# Side-chain replacements in an antibody Fv against a Corynebacterium DUF6968 protein

The starting design was an antibody Fv of 226 residues, modelled against a DUF6968 domain-containing protein from Corynebacterium.

Target: MAFIETPVLQRVLQKLDGSSIEILVSAPVLEGQDWFTNWSIKGLEDGDVNLSSGGIDSMQSMMFALSAIGDRIAAEQQELLFMGSESLQLLRTAPPIEPDLWSASVQAPTA

Starting design: VH: QVQLVQSGAEVKKPGASVKVSCKASGYTFNDYNMHWVRQAPGQGLEWMGYIFILNGFTKYNEKFRGKATMTSDTSASTAYMELSSLRSDDTAVYYCARESNTGESMAYWGQGTTVTVSS VL: DIVMTQSPSTLSASVGDRVTITCKASQDIDDFLAWYQQKPGKAPKLLISDANKLRSGVPSRFSGSGSGTEFTLTISSLQPDDFATYFCQQYYSHPFTFGQGTKLEIK

All structures and changes in binding were computed, and none was measured in the laboratory. Numbering is sequential along each chain. Binder residues are marked VH or VL, and unmarked residues belong to the target.

In CDR-H2, VH Phe52 rested on Ala68, VH Leu54 on Thr93 and VH Asn55 on Phe64. VH Phe57 covered Asp34, Phe36, Gly54 and Gly55, while VH Lys59 formed a salt bridge with Asp34. In CDR-H3, VH Asn101 and VH Thr102 made backbone hydrogen bonds to Arg72 and Asn50, respectively. VL Phe32 met Phe3, VL His94 engaged Glu31 and Phe36, and VH Asp31 lay near the like charge of Asp71. Each step altered the incumbent, the best design up to that point.

Step 1. VH N55R replaced the small amide resting on Phe64 with a long, positively charged side chain. Modelled with the target, the variant was seemingly a weaker binder than the starting design, which remained the incumbent. No reliable pose emerged, so crowding against the target helix was only a possible explanation.

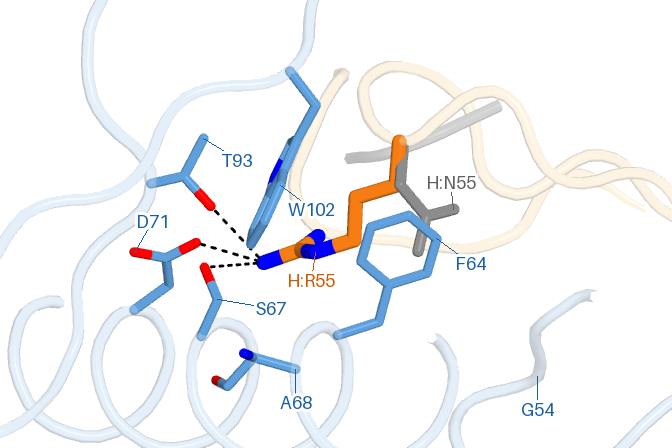
VH N55R, with the old side chain in gray, the new in orange and target residues, including Phe64, Asp71 and Trp102, in blue. These views use one predicted model apiece and draw its polar contacts as dashes; a bond that most other predictions lack is treated as absent in the text.

Step 2. VH L54G removed the side chain that lay against Thr93. Predicted binding improved greatly, and the variant became the incumbent. Glycine only grazed Thr93 and Trp102, suggesting that reduced bulk or greater backbone freedom let the loop settle better.

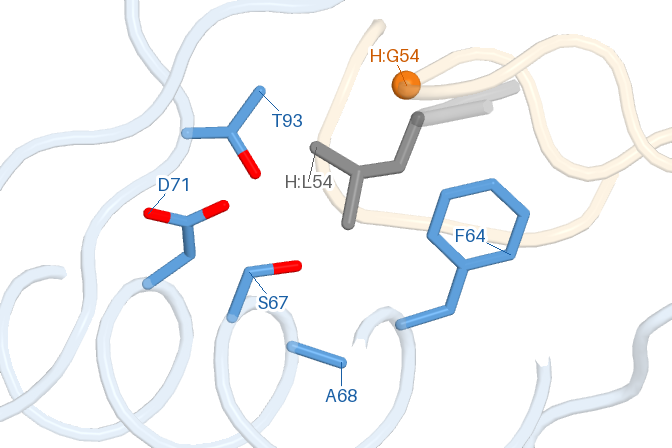
VH L54G near target Ala68, Asp71 and Thr93.

Step 3. VH E104R reversed the charge of a residue that brushed Leu51 and Ser52. Grafting it onto the incumbent left the modelled grip about the same, and it was not kept. Arginine made only glancing contact with those residues and Phe3, so charge appeared to matter little here.

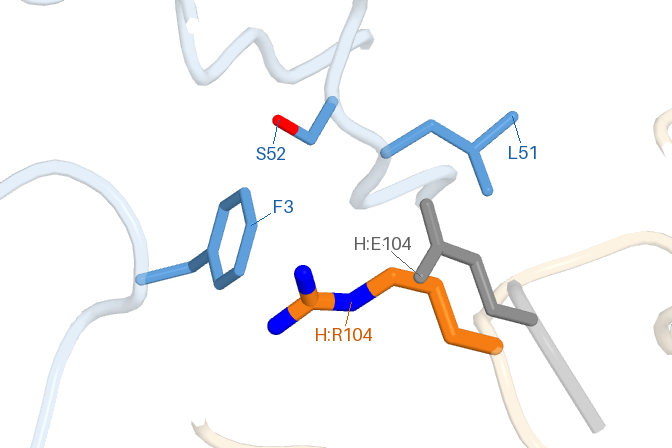
VH E104R beside target Phe3, Leu51 and Ser52.

Step 4. VH Y32E and VH F57L replaced two rings, the first lying on Arg72 and the second on Asp34, Phe36, Gly54 and Gly55. This form was predicted to grip far less tightly and was discarded. It could not be placed with confidence. Lost aromatic packing was a plausible cause, although neither replacement could be blamed alone.

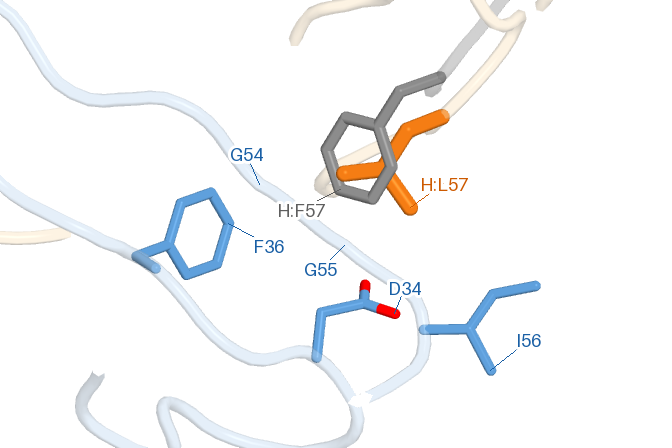
VH F57L among target Asp34, Phe36, Gly54 and Gly55.

Step 5. VH G54N and VH N55V changed the glycine skimming Thr93 and Trp102 and the asparagine now resting on Phe64 and Trp102. The computed verdict was impaired binding, and the incumbent stood. VH Asn54 hydrogen-bonded to Asp71 and Thr93, while VH Val55 retained both aromatic neighbours. The new bonds may not have repaid the cost of burying polar groups or restricting the loop.

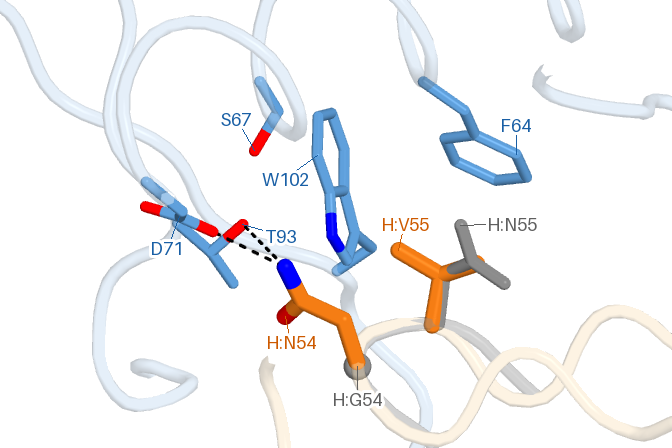
VH G54N and VH N55V with target Phe64, Asp71, Thr93 and Trp102.

Step 6. VH G54Y put a large ring where glycine had lightly touched Thr93 and Trp102. In the model, the variant was seemingly a much weaker binder, and glycine stayed. No dependable pose was found, but the result, like that with leucine, suggested little room for bulk.

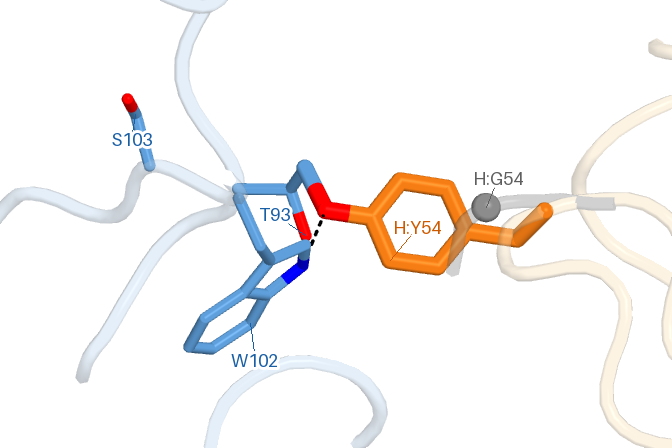
VH G54Y near target Thr93, Trp102 and Ser103.

Step 7. VH F57N replaced the ring over Asp34, Phe36, Gly54 and Gly55, while VH T102H altered a residue paired with Asn50 through the backbone. When both were introduced, expected binding declined, and neither was kept. VH Asn57 bonded to the Gly54 backbone and met Phe64. VH His102 preserved the pairing and added hydrogen bonds to the backbone of Asp46, Gly47 and Asp48. These polar contacts perhaps failed to compensate for the missing ring.

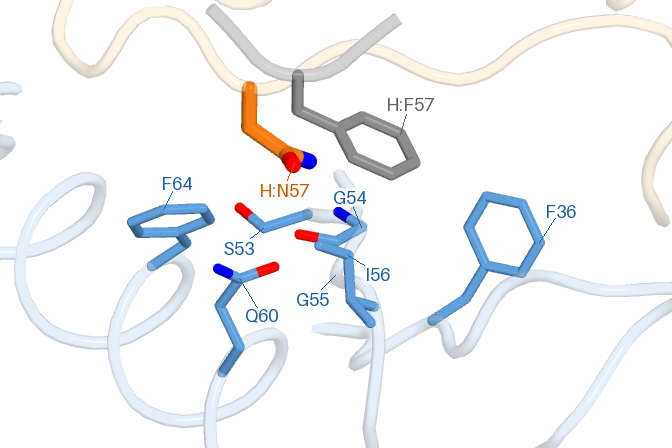
VH F57N with target Phe36, Gly54, Gly55 and Phe64.

Step 8. VH Y32L exchanged the ring against Arg72 for an aliphatic side chain. The replacement left the predicted grip essentially unchanged and was not adopted. Leucine scarcely reached Leu51, but VH Phe29 now met Ala75, VH Asp31 met Asp71 and VH Thr102 met Val49, possibly offsetting the lost contact.

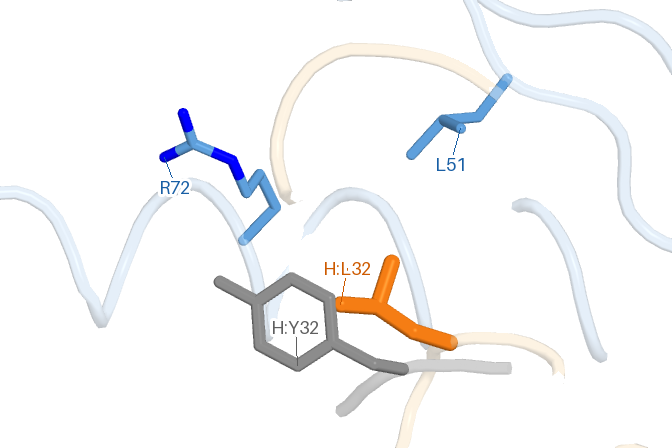
VH Y32L beside target Leu51 and Arg72.

Step 9. VH G103N added an amide where glycine had brushed Asn50 and Leu51. This form was computed to grip more tightly and became the incumbent. Its contacts remained equally faint and did not explain the gain, though asparagine may have steadied the loop.

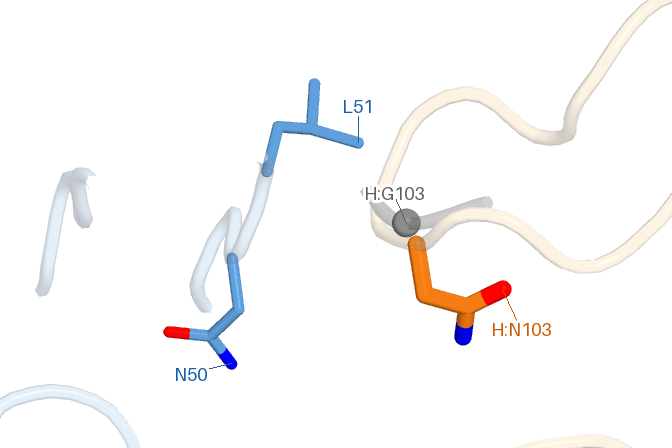
VH G103N next to target Asn50 and Leu51.

Step 10. VH F52Y added a hydroxyl to a ring that by now had no consistent target contact, and VH E99N neutralised a residue grazing Leu51. The modelled verdict was improved binding, and both were carried forward. VH Tyr52 only brushed Ala68, as VH Asn99 did Leu51, but VH Glu104 settled onto Leu51 and VL Asp30 onto Met1. The benefit thus seemed indirect and could not be assigned to either replacement.

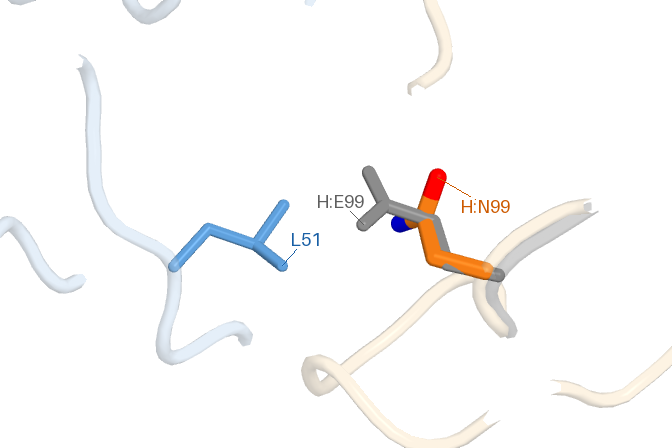
VH E99N near target Leu51.

Step 11. VH N101L changed the residue whose backbone bonded to Arg72, and VH N103R the one skimming Asn50 and Leu51. The modelled variant appeared to be a weaker binder and was set aside. VH Arg103 leaned on Asn50, but VH Leu101 lacked the hydrogen bond and VL Asp30 left Met1. A shift in the loop may have cost more than the new packing returned.

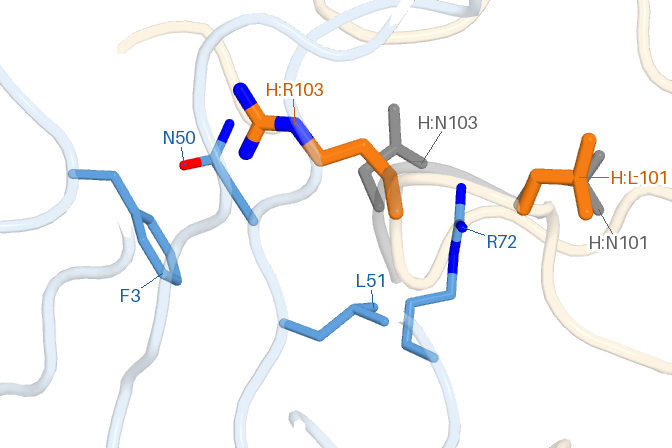
VH N101L and VH N103R with target Phe3, Asn50, Leu51 and Arg72.

Step 12. VH E104P replaced the glutamate that now lay on Leu51 and hydrogen-bonded to the Ser52 backbone. Predicted binding held steady, and the incumbent was retained. Proline kept the Leu51 contact without the bond, implying that the bond contributed little.

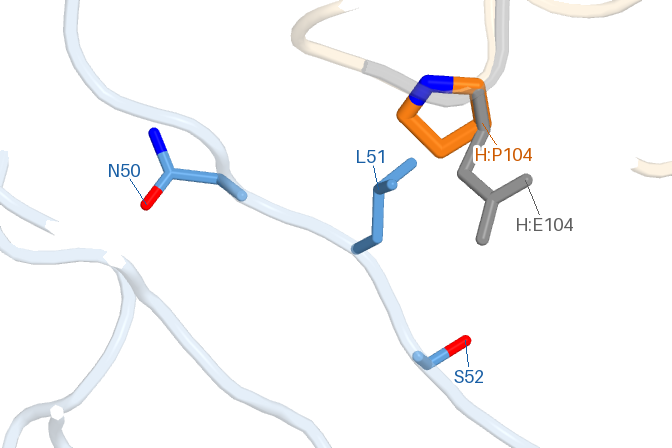
VH E104P beside target Asn50, Leu51 and Ser52.

Step 13. VH E104Y substituted a ring for the same glutamate at Leu51 and Ser52. Grafting it onto the incumbent greatly loosened the computed grip, and it was rejected. Tyrosine preserved both interactions and added a further hydrogen bond to Ser52, so the contacts did not explain the loss. Its rigid bulk may have strained the loop.

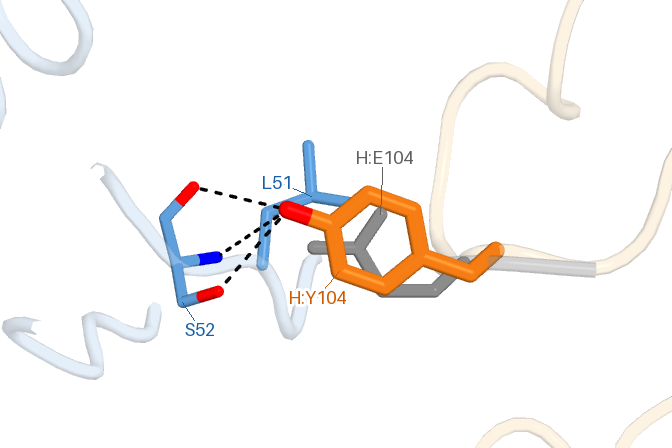
VH E104Y with target Leu51 and Ser52.

Step 14. VH E104D shortened the acidic side chain that reached Leu51 and Ser52. This form was expected to grip about as tightly, and glutamate stayed. Aspartate merely grazed Leu51 and lost the Ser52 bond, suggesting that neither interaction was essential.

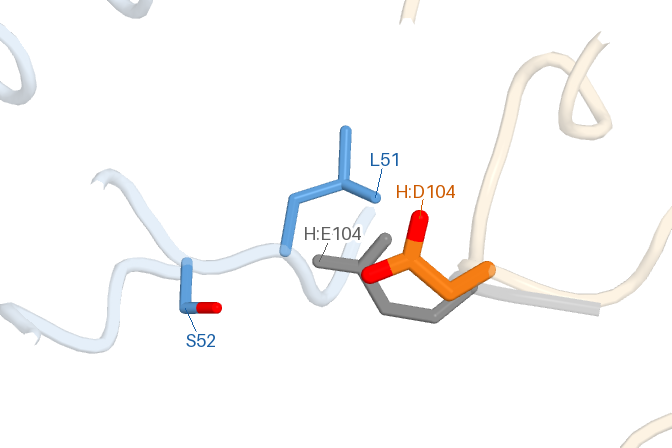
VH E104D near target Leu51 and Ser52.

Step 15. VH N99L altered a residue faintly touching Leu51, and VL D30Y the one resting on Met1. The predicted verdict was severely impaired binding, and both were dropped. VH Leu99 still brushed Leu51, whereas VL Tyr30 found no lasting partner. VH Asp31 and VH Tyr52 gained contacts with Asp71, and VH Phe57 with Phe64, while CDR-H3 lost packing against Val49 and Leu51. Either replacement, or both, may have tipped the Fv from the strand towards the helix.

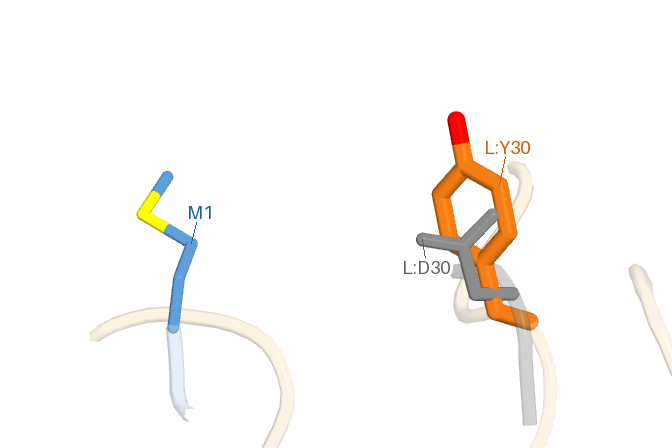
VL D30Y beside target Met1.

Step 16. VH N55V changed the amide against Phe64 and Trp102, and VL D31E lengthened a side chain grazing Met1. In the modelled complex, the variant seemed a weaker binder and was not kept. VL Glu31 still only grazed Met1, while VH Val55 held Phe64 but lost Trp102. Valine also featured in the decline at step 5, making it a suspect, although it kept Trp102 there and was never tested alone.

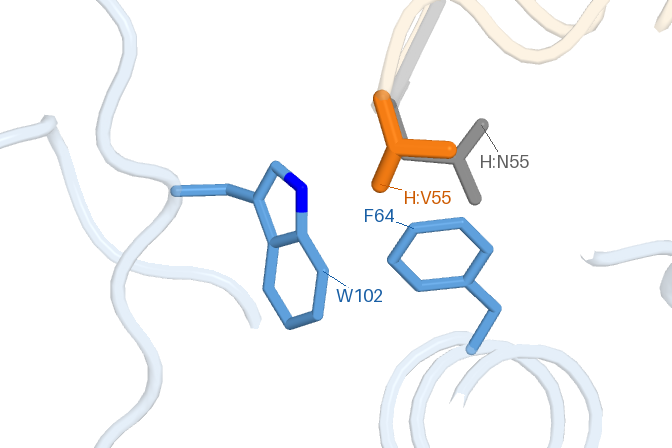
VH N55V with target Phe64 and Trp102.

Step 17. VH F57V put a small, branched side chain in place of the ring covering Asp34, Phe36, Gly54 and Gly55. When it was introduced, predicted binding declined sharply, and the incumbent stood. No trustworthy pose resulted. Valine was probably too short to cover the flat surface that the target's glycines offered a ring.

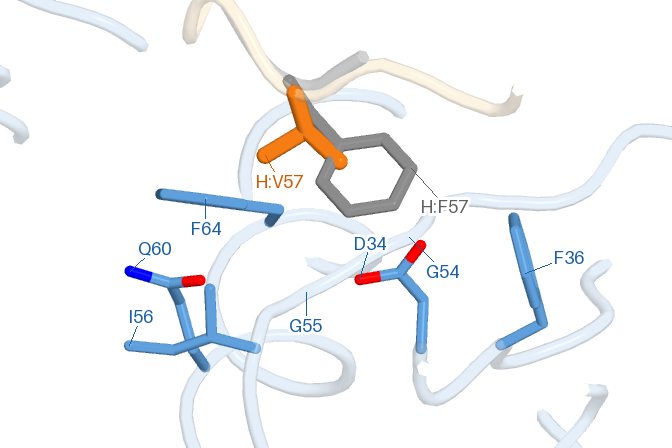
VH F57V among target Asp34, Phe36, Gly54 and Gly55.

The best design overall came from step 10 and carried VH F52Y, VH L54G, VH E99N and VH G103N. Its interface was modelled with confidence, and it was predicted to bind far better than the starting design.

Final design: VH: QVQLVQSGAEVKKPGASVKVSCKASGYTFNDYNMHWVRQAPGQGLEWMGYIYIGNGFTKYNEKFRGKATMTSDTSASTAYMELSSLRSDDTAVYYCARNSNTNESMAYWGQGTTVTVSS VL: DIVMTQSPSTLSASVGDRVTITCKASQDIDDFLAWYQQKPGKAPKLLISDANKLRSGVPSRFSGSGSGTEFTLTISSLQPDDFATYFCQQYYSHPFTFGQGTKLEIK

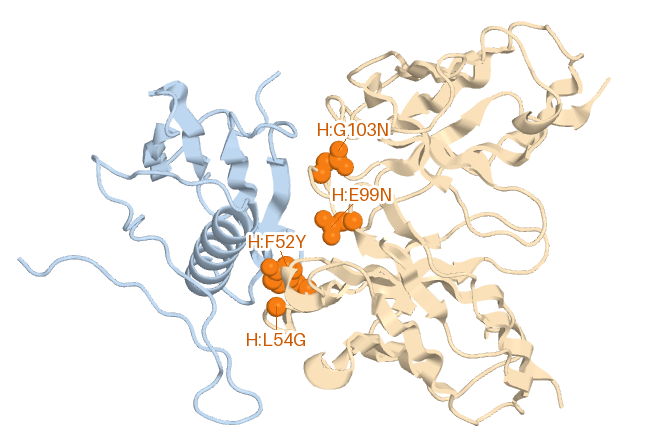
The final complex, with the target in pale blue, the binder in pale orange and side chains differing from the start as orange spheres.

Overall, the predictions favored an aromatic ring at VH position 57, over Phe36, Gly54 and Gly55, together with glycine at VH 54 and asparagine at VH 55, beside Phe64 and Trp102. They also favored asparagine at VH 103 and the pair VH Tyr52 and VH Asn99, despite their faint contacts. The final interface retained the backbone bonds from VH Asn101 to Arg72 and from VH Thr102 to Asn50, and placed VL Asp30 on Met1. It also included VH Lys59 at Asp34, VL His94 at Glu31 and VL Phe32 at Phe3, none of which was varied.

The predictions tolerated leucine at VH 32 and aspartate, proline or arginine at VH 104. They argued against bulk at VH 54, arginine and possibly valine at VH 55, smaller side chains at VH 57 and tyrosine at VH 104. On this target, the fit of the loops appeared a better guide to predicted binding than added hydrogen bonds.